# Fitting a Nanobody to Dephospho-CoA Kinase

A protein surface that mixes nonpolar and charged groups asks two things of a binder: it must cover the hydrocarbon closely, and it must compensate the polar groups that it strips of water. This site on dephospho-CoA kinase from Synergistota poses both problems, with leucines, isoleucines and a phenylalanine lying among acidic and basic residues. The binder is a 118-residue nanobody with three binding loops, CDR1, CDR2 and CDR3.

Target sequence: MPIVGVTGDVGAGKSALCGELAKCGAHVIDADSVARALWDDPEIRRKAEERWGKGFFDAPRKEMYAKIAAKIFGDDAEYDFASKLLHKKTMENILSQARSAGGVVVAEIPLLYEGGYEKLVDFVVYAACGFEKRVGRNAKRSWSAGEIERREAHLLPREEKIARADCLLVNDGSEEEWREKARSLWRKISEGELDKSEASC

Starting nanobody: EVQLVESGGGVVQPGRSLRLSCAASGFTISDFNVHWVRQAPGKGLEWIGNIYAVGLTQYNPSLKSLVTISRDDSTNTLYLQMNSLRAEDTAIYYCARRRRGSLKLSYWGKGTLVTVSS

The two are predicted to dock like this:
């Protein structure tokens, strides 16, 4: 079965889109969850401790993730190290799950292009919304407009990613309108009729 | 123009091995997910496997112990290694690629015939 990758703007509703596709029957993979779990891998930890110090992972999991985030936030060299350390194994895990899935696979991959995941997936959906809506929708994450801009500085240009994507879905209405766009996307995916012209949603 | 040309087919005895080639032109083979598919006489298409642009492979579970897909980026060529061939492996073998932005396999070669017979 093909792998559909979902990426898009920070706060555009990627998780809500993928959640609705899961209700419709998709096997949904959260790449961030896969990558987080890889920090339990002994080989990953060994390599990270060589750089960040022995005992770095001797903390509760929530605190451990905060320490990792502190290392990579605002430091391009550490971000590049962590990214290179994890992406190959994350891709292998995604493919392993897809091999065992009995149906359509949808992978939520916020860093799809930055991590080279376009070379793994068959079709890319970009979820978009306006900047002001992204800030409002990220209030649950405690992210300010300034925080969004800082994190976006490590990303490829938005317009480049939109141009490369196979489908642009604009989340500019209600939550129910967004869920209906997800169901419409699912109907096309499950019928095997999805292509770029149909995805001009 | 995107083209895929399969070769290496022929008559082979049961239990033997055979390697098929797919020469690609009009695109860089390492930029795409490229598939092997076969069609036995009077049957539908059967997916064999693929190699993703990233280099990872996936196989039809019923064939995974019998086949290996590889590619040589310097010659822009895809390979299918088949082992322990059986009469039911008699088929036309195709390499195929999706058009970018589509879930359908749109580019196909003409195929190469493999006949497994005593």
């Amino acid at each position: 079965m093909p792998i559909v990758g979902v990426t898009g703007d920070v706060g555009a509703g990627k998780s809500a889109l993928c959640g609705e596709l899961a209700k419709c029957g998709a096997h949904v993979i959260d790449a961030d969850s896969v990558a987080r779990a890889l920090w339990d891998d002994p080989e990953i930890r060994r390599k990270a401790e060589e750089r960040w110090g022995k005992g770095f992972f001797d903390a509760p999991r929530k605190e451990m993730y905060a320490k990792i985030a502190a290392k990579i936030f605002g430091d391009d060299a550490e971000y590049d190290f962590a990214s290179k350390l994890l992406h190959k194994k994350t891709m292998e895990n995604i493919l392993s799950q897809a091999r065992s899935a009995g149906g359509v696979v949808v992978a939520e991959i916020p860093l799809l292009y930055e991590g080279g995941y376009e070379k793994l997936v068959d079709f890319v959906v970009y979820a978009a919304c306006g900047f002001e809506k992204r800030v409002g929708r990220n209030a649950k994450r405690s992210w300010s407009a300034g925080e969004i801009e800082r994190r976006e500085a490590h990303l490829l240009p938005r317009e480049e990613k939109i141009a490369r994507a196979d489908c642009l879905l604009v989340n500019d209405g209600s939550e129910e309108e967004w869920r209906e766009k997800a169901r419409s996307l699912w109907r096309k995916i499950s019928e095997g009729e999805l292509d770029k012209s149909e995805a001009s949603c | 123009e995107v083209q895929l040309v399969e070769s290496g087919g022929g008559v082979v005895q049961p239990g033997r091995s055979l390697r098929l080639s797919c020469a690609a032109s009009g695109f860089t083979i390492s930029d795409f997910n490229v598939h092997w598919v076969r069609q036995a006489p009077g049957k539908g298409l059967e997916w064999i496997g693929n190699i993703y642009a990233v280099g990872l492979t996936q196989y039809n579970p019923s064939l995974k112990s019998l086949v290996t897909i590889s590619r040589d980026d310097s010659t822009n060529t895809l390979y299918l290694q088949m082992n322990s061939l059986r009469a039911e492996d008699t088929a036309i073998y195709y390499c195929a690629r999706r058009r970018r932005g589509s879930l359908k396999l749109s580019y196909w070669g003409k195929g190469t015939l493999v006949t497994v017979s005593s």

All structures and effects described here come from computation, not experiment. Residues are numbered sequentially along each chain, without an antibody numbering scheme. Each trial changes the working design, the best nanobody so far, and is compared with it.

## Trial 1: Y52F and T57L

Y52F with T57L is predicted to render the nanobody far less potent at binding. In the starting CDR2, Tyr52 rests against target Ile3, Leu95 and Leu120, and the backbone of Thr57 hydrogen-bonds to target Arg99. Each change removes a hydroxyl, but the variant has no reliable bound structure to show which matters. The starting design stays.

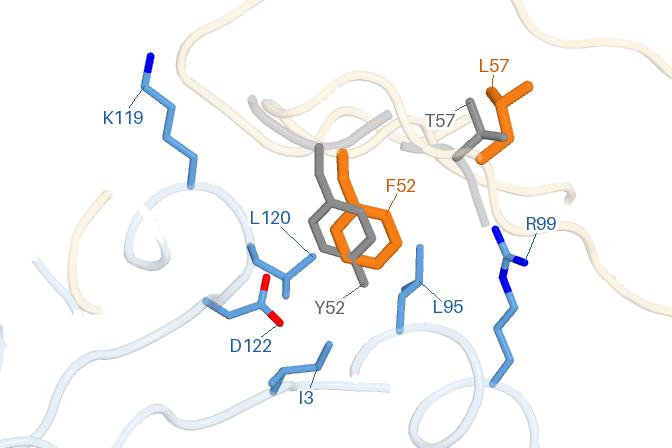
Y52F and T57L beside target Ile3, Leu95, Arg99 and Leu120, with old side chains gray, new ones orange and target residues blue. Throughout, dashed lines are the polar contacts of just the one model drawn; a bond that most other predictions lack is treated as absent in the text.

## Trial 2: Y52L and A53W

For Y52L with A53W, the computed verdict is strongly destabilizing for binding, and both are dropped. Leucine removes the aromatic ring at position 52. Nanobody Ala53 lies against target Lys119, their backbones hydrogen-bonded, and so close an approach may leave little room for tryptophan. Either change could be responsible, and the variant's placement is uncertain.

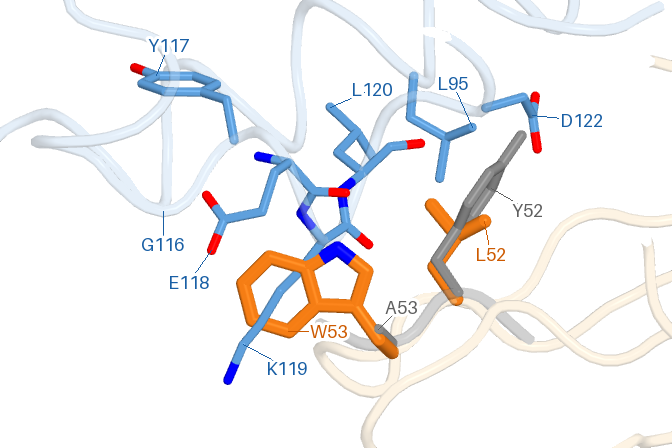
Y52L and A53W, overlaid on the working design's pose, near target Leu95, Lys119 and Leu120.

## Trial 3: Y52F, S102G and K104E

In the presence of Y52F, S102G and K104E, predicted binding appears greatly diminished. In CDR3, Ser102 only grazes target Phe123, Leu194 and Asp195, as Lys104 does Gly192. Glycine loosens the backbone and glutamate reverses a charge, but no credible complex emerges, and their effects cannot be separated from that of Y52F. None is kept.

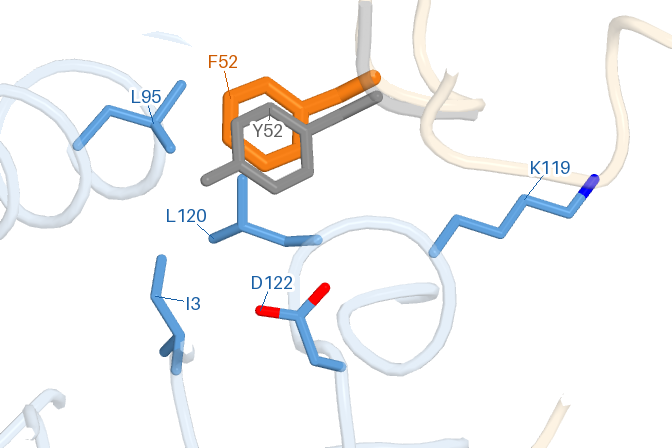
Y52F among target Ile3, Leu95 and Leu120.

## Trial 4: V54I and L56H

Our model suggests that V54I with L56H severely hinders recognition, so the pair is discarded. Nanobody Val54 contacts target Met91 and Lys119 and shares a backbone hydrogen bond with the latter, while Leu56 covers the target helix at Met91, Glu92 and Leu95. The new contacts are unresolved, but extra bulk and a polar imidazole could each disturb this fit.

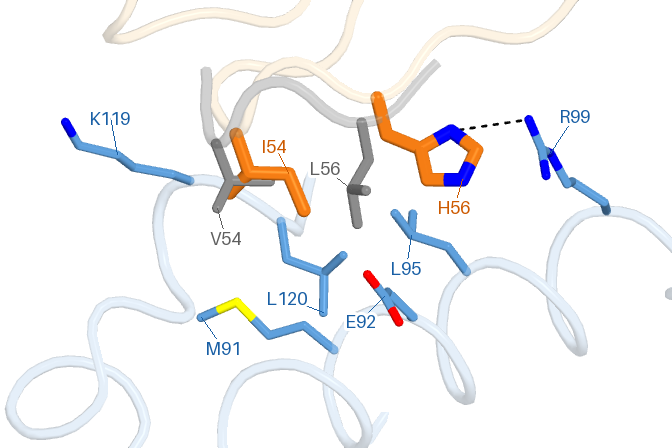
V54I and L56H beside target Met91, Glu92, Leu95 and Lys119.

## Trial 5: A53D, V54G and L56H

Between the working design and the A53D, V54G, L56H variant, the better predicted binder is by far the working design, which stays. Aspartate might in principle pair with target Lys119, but no dependable structure supports this. Glycine deletes the side chain that met target Met91, and histidine again replaces leucine, so lost nonpolar packing is a plausible cause.

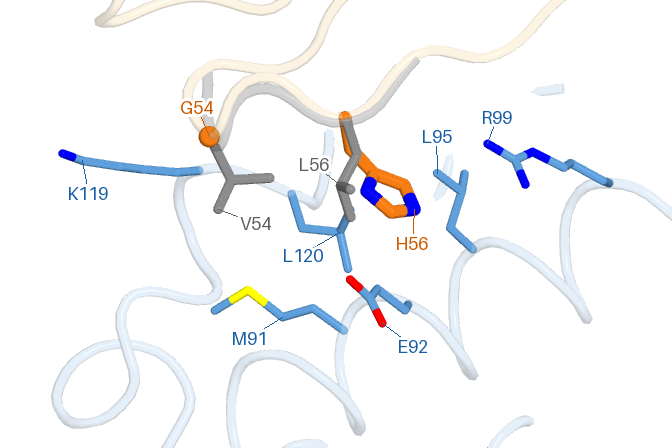
L56H and V54G, overlaid on the working design's pose, near target Met91, Leu95 and Lys119.

## Trial 6: Y52F, T57L and Q58D

Together, Y52F, T57L and Q58D are predicted to make the nanobody a more potent binder, and all three enter the working design. Phe52 keeps the contacts with target Ile3, Leu95 and Leu120, and Leu57 keeps the backbone bond to target Arg99. Asp58 lies against target Leu95 and Arg99 as glutamine did, but adds a salt bridge to the arginine. Nanobody Asn33 also gains a hydrogen bond to the backbone of target Leu120.

Only Q58D distinguishes this variant from that of trial 1, so it accounts for the reversal, probably because the charge pair anchors CDR2.

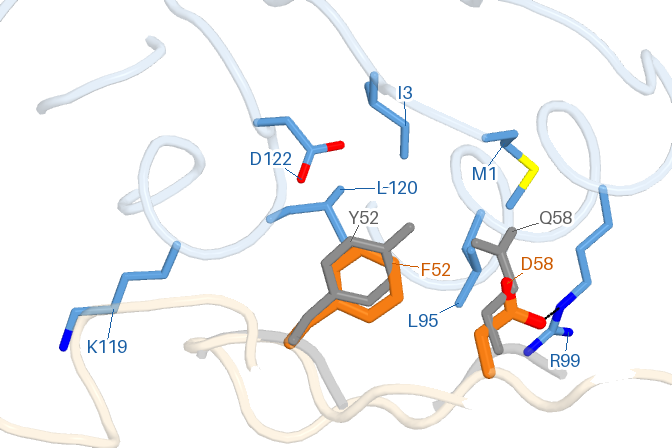
Y52F and Q58D with target Ile3, Leu95, Arg99 and Leu120.

## Trial 7: R100K, S102G and K104E

The computed verdict on R100K, S102G and K104E is roughly neutral for binding, and the working design stands. Where Arg100 only brushes target Asp166, Lys100 forms a salt bridge, but nanobody Gly101 loses its backbone hydrogen bond to the same aspartate. Positions 102 and 104 remain marginal contacts. The gain and the loss may cancel.

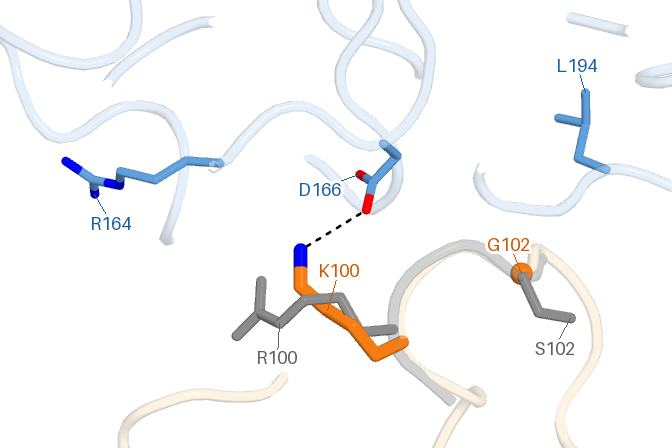
R100K and S102G near target Arg164, Asp166 and Leu194.

## Trial 8: G101E and S102E

With G101E and S102E, modelled binding appears diminished, and neither is retained. The Gly101 backbone hydrogen-bonds to target Asp166 and to the backbone of target Lys196. Glu101 loses both bonds and merely leans on that lysine, while Glu102 finds no lasting partner. Glycine may permit a loop shape that glutamate resists, and added negative charge near the target's aspartate may also cost.

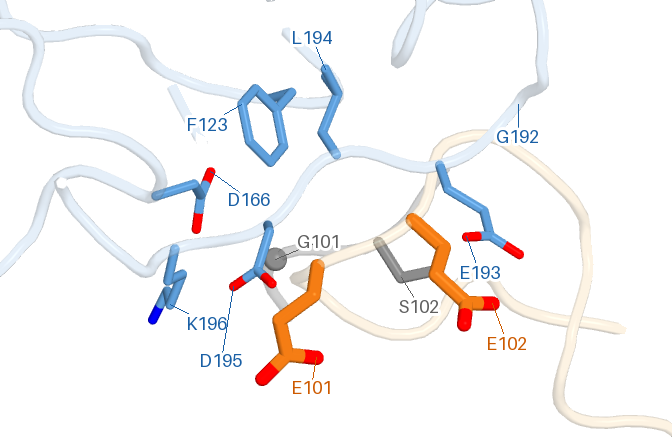
G101E and S102E near target Phe123, Asp166, Leu194 and Lys196.

## Trial 9: F52Y and S102G

Our model suggests that F52Y with S102G hinders recognition, so the working design is unchanged. Tyr52 still meets target Leu95 and Leu120 but no longer Ile3, and the Leu57 backbone loses its bond to target Arg99. Gly102 stays peripheral, and nanobody Arg98 gains a contact with target Pro2. The hydroxyl may shift CDR2 on this nonpolar patch, although an effect of the glycine cannot be excluded.

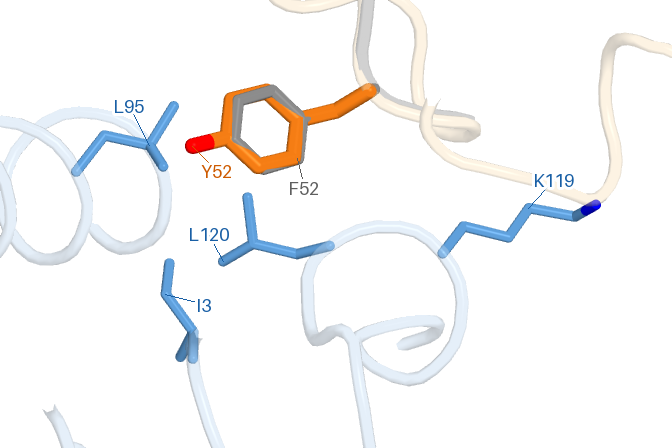
F52Y beside target Ile3, Leu95, Lys119 and Leu120.

## Trial 10: D31L, F52D and L103P

Of the working design and the D31L, F52D, L103P variant, the former is expected to bind far better and is retained. Asp31 in CDR1 scarcely reaches target Lys119, but Phe52 covers one hydrophobic patch and Leu103 another, formed by target Phe123, Ile189 and Leu194. The variant cannot be placed reliably. A carboxylate on the first patch and a backbone-constraining proline on the second are both likely liabilities.

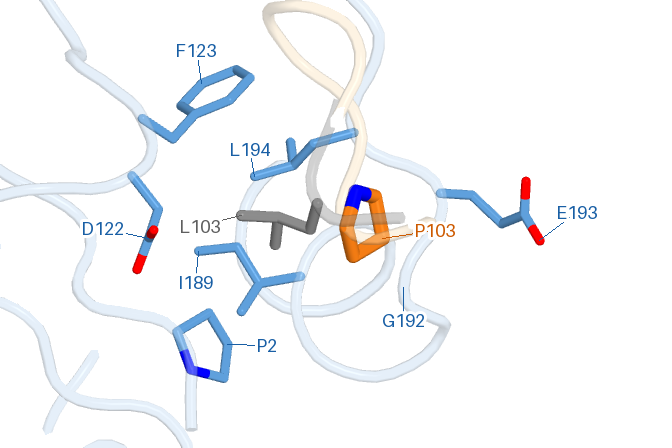
L103P, overlaid on the working design's pose, near target Phe123, Ile189 and Leu194.

## Trial 11: L57D and L103T

L57D with L103T is predicted to leave the nanobody much less potent at binding, and both are rejected. Asp57 preserves the backbone bond to target Arg99. Thr103 keeps target Phe123 and Ile189, exchanges Leu194 for Pro2, and hydrogen-bonds to the backbone of target Lys188. These contacts do not readily explain so large a loss; the cost of removing water from the new polar groups may contribute.

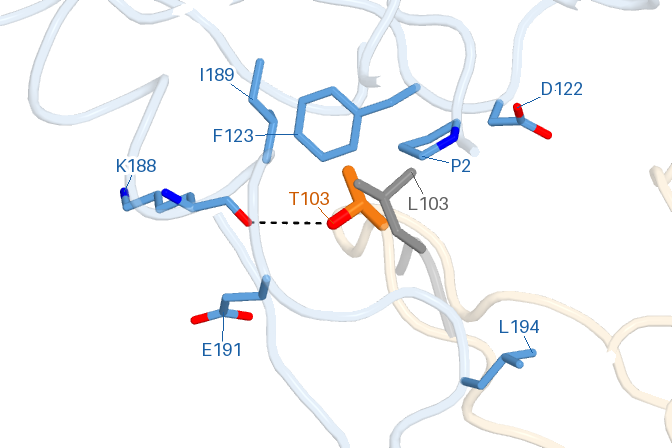
L103T among target Pro2, Phe123, Lys188, Ile189 and Leu194.

## Trial 12: R100H and S102W

For R100H with S102W, the predicted effect on binding is about neutral, and neither is adopted. His100 turns a glancing contact with target Asp166 into packing and a hydrogen bond, while Trp102, for all its size, only skims target Phe123. Nanobody Arg98 moves its salt bridge from target Asp122 to Asp166 and bonds to the Asp122 backbone. Nanobody Asn33 switches from the backbone of target Leu120 to that of Val121. The polar network seems to rearrange without net benefit.

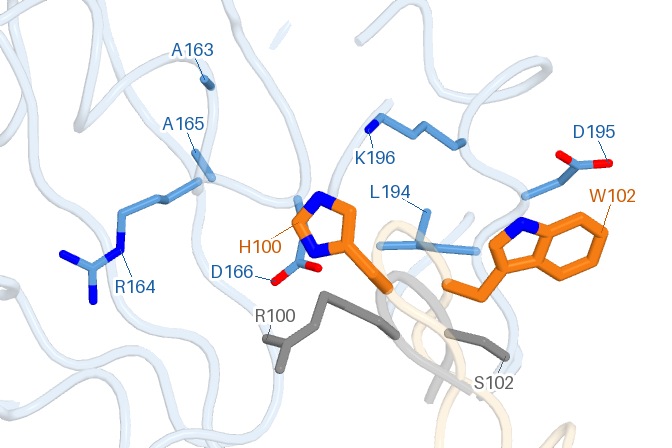
R100H and S102W near target Arg164, Asp166 and Leu194.

## Trial 13: S30R and D58Y

In the presence of S30R and D58Y, computed binding appears sharply diminished, and the pair is set aside. Nanobody Ser30 lies just within reach of target Lys119, where arginine could meet repulsion. Tyrosine cannot reproduce the salt bridge from Asp58 to target Arg99. That loss would agree with trial 6, though no trustworthy structure distinguishes the two explanations.

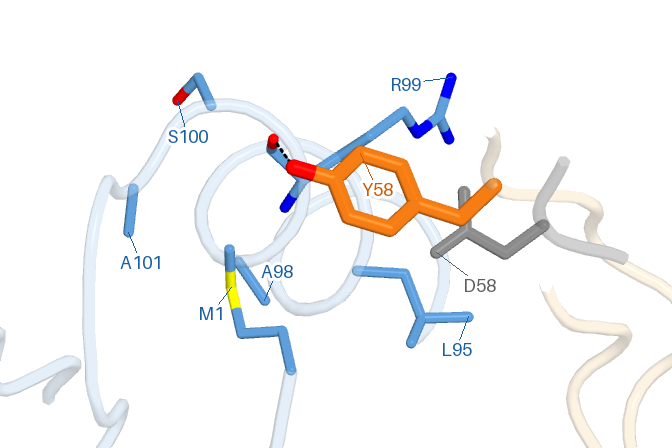
D58Y beside target Met1, Leu95 and Arg99.

## Trial 14: R100K and L105F

Our model suggests that R100K with L105F enhances recognition, and both join the working design. Lys100 replaces arginine's faint contact with a salt bridge to target Asp166, this time with no loss elsewhere. Neither leucine nor phenylalanine at 105 touches the target consistently, so any effect there is presumably indirect, perhaps through the shape of CDR3. The same bridge brings no net gain in trial 7, and the credit cannot go to lysine alone.

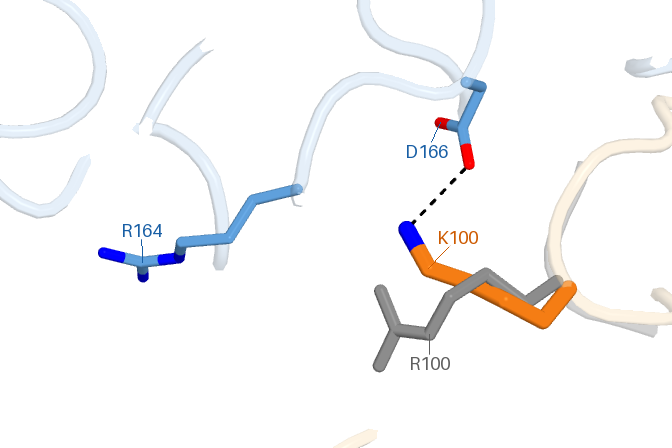
R100K with target Arg164 and Asp166.

## Trial 15: R98Q and S102G

Set against the R98Q, S102G variant, the working design is much the better predicted binder and remains in place. Nanobody Arg98 lies along target Asp122 and forms a salt bridge that neutral glutamine cannot, whereas Ser102 hardly meets target Phe123. The variant has no well-defined binding mode. Since S102G is tolerated in trial 7, the lost charge is the likelier cause.

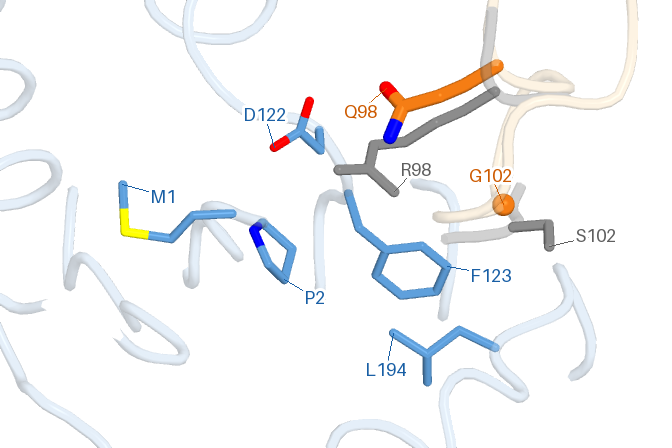
R98Q and S102G near target Pro2, Asp122 and Phe123.

## Trial 16: F52I, L56W and D58E

The computed verdict on F52I, L56W and D58E is strongly destabilizing for binding, and none is carried forward. Isoleucine replaces the flat ring on target Ile3, Leu95 and Leu120, tryptophan adds bulk at target Met91 and Glu92, and glutamate lengthens the acid facing target Arg99. The resulting geometry is uncertain, but the outcome suggests that CDR2 needs the right shapes as well as the right hydrophobicity and charge.

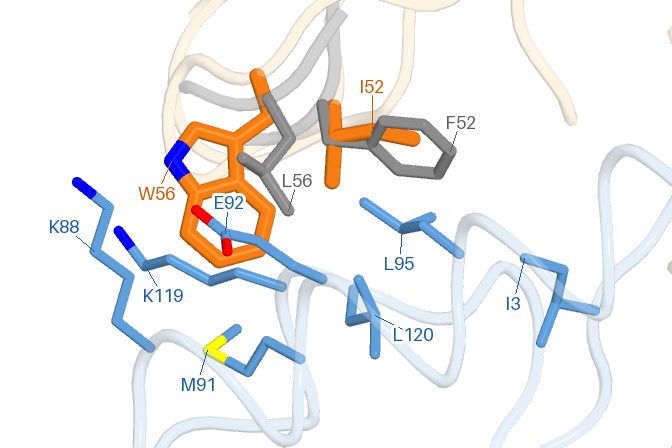
L56W and F52I beside target Ile3, Met91, Glu92, Leu95 and Leu120.

## Trial 17: D31Y, N33M and R98S

With D31Y, N33M and R98S, predicted binding appears much weakened, and the working design holds. Its Asp31 now forms a salt bridge with target Lys119, Asn33 hydrogen-bonds to target Asp122 and the Leu120 backbone, and Arg98 pairs with that same aspartate. The changes remove both charges and the amide at once, which may be why no convincing complex results.

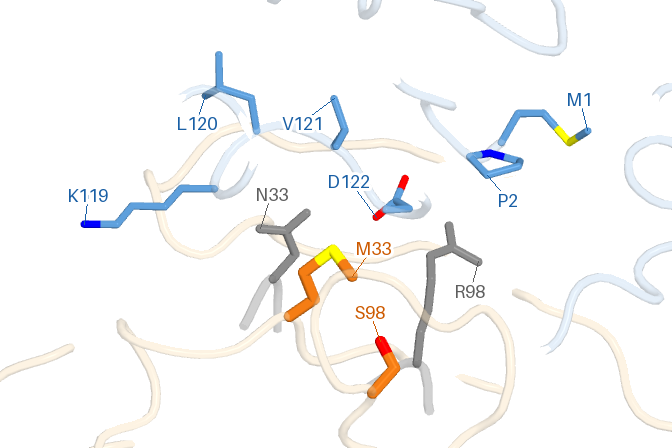
R98S and N33M near target Lys119, Leu120 and Asp122.

## Trial 18: F52P and K104T

Our model suggests that F52P with K104T greatly hinders recognition, and both are discarded. Proline restricts the CDR2 backbone and is unlikely to cover target Ile3, Leu95 and Leu120 as phenylalanine does. Threonine is shorter than Lys104, which now rests on target Gly192. The variant's contacts remain undetermined, and the loss cannot be apportioned.

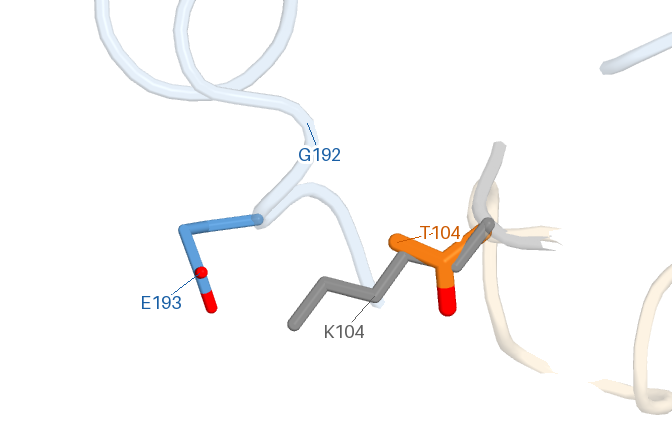
K104T, overlaid on the working design's pose, near target Gly192 and Glu193.

## The resulting design: Y52F, T57L, Q58D, R100K and L105F

The best design is that of trial 14. Its interface is modelled with confidence, and it is predicted to bind far better than the starting nanobody.

Final sequence: EVQLVESGGGVVQPGRSLRLSCAASGFTISDFNVHWVRQAPGKGLEWIGNIFAVGLLDYNPSLKSLVTISRDDSTNTLYLQMNSLRAEDTAIYYCARRRKGSLKFSYWGKGTLVTVSS

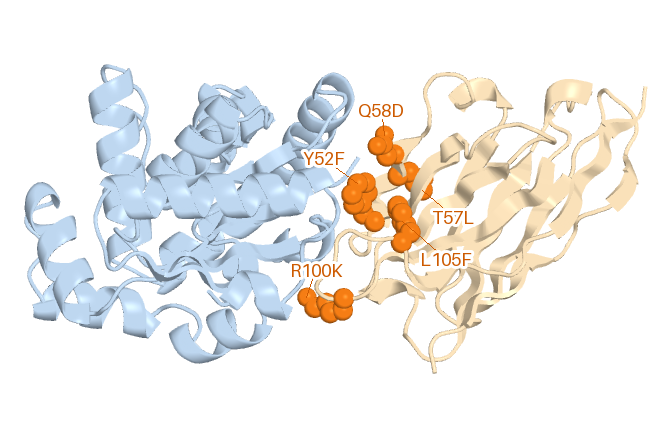
The final complex, with the target pale blue, the nanobody pale orange and side chains that differ from the start as orange spheres.

## What the target asks of a binder

The predictions favor two nonpolar anchors. In CDR2, Phe52 covers target Ile3, Leu95 and Leu120, supported by compact Ala53 and Val54, whose backbones bond to target Lys119, and by aliphatic Leu56 on the target helix. In CDR3, Leu103 settles against target Pro2, Asp122 and Ile189.

Around these, they favor matched charges. The best supported is a short acid, Asp58, opposite target Arg99. Nanobody Arg98 pairs with target Asp122, aided by the amide of Asn33, while Lys100 meets target Asp166 and Asp31 meets target Lys119. Position 102 offers little direct contact.

The predictions disfavor losing the ring at 52, crowding positions 53 to 56, putting polar groups or proline on the anchors, neutralizing 58 or 98, and placing acids at 101 and 102. Because these changes come in combinations, each warning is an inference from the chemistry and the combined outcome.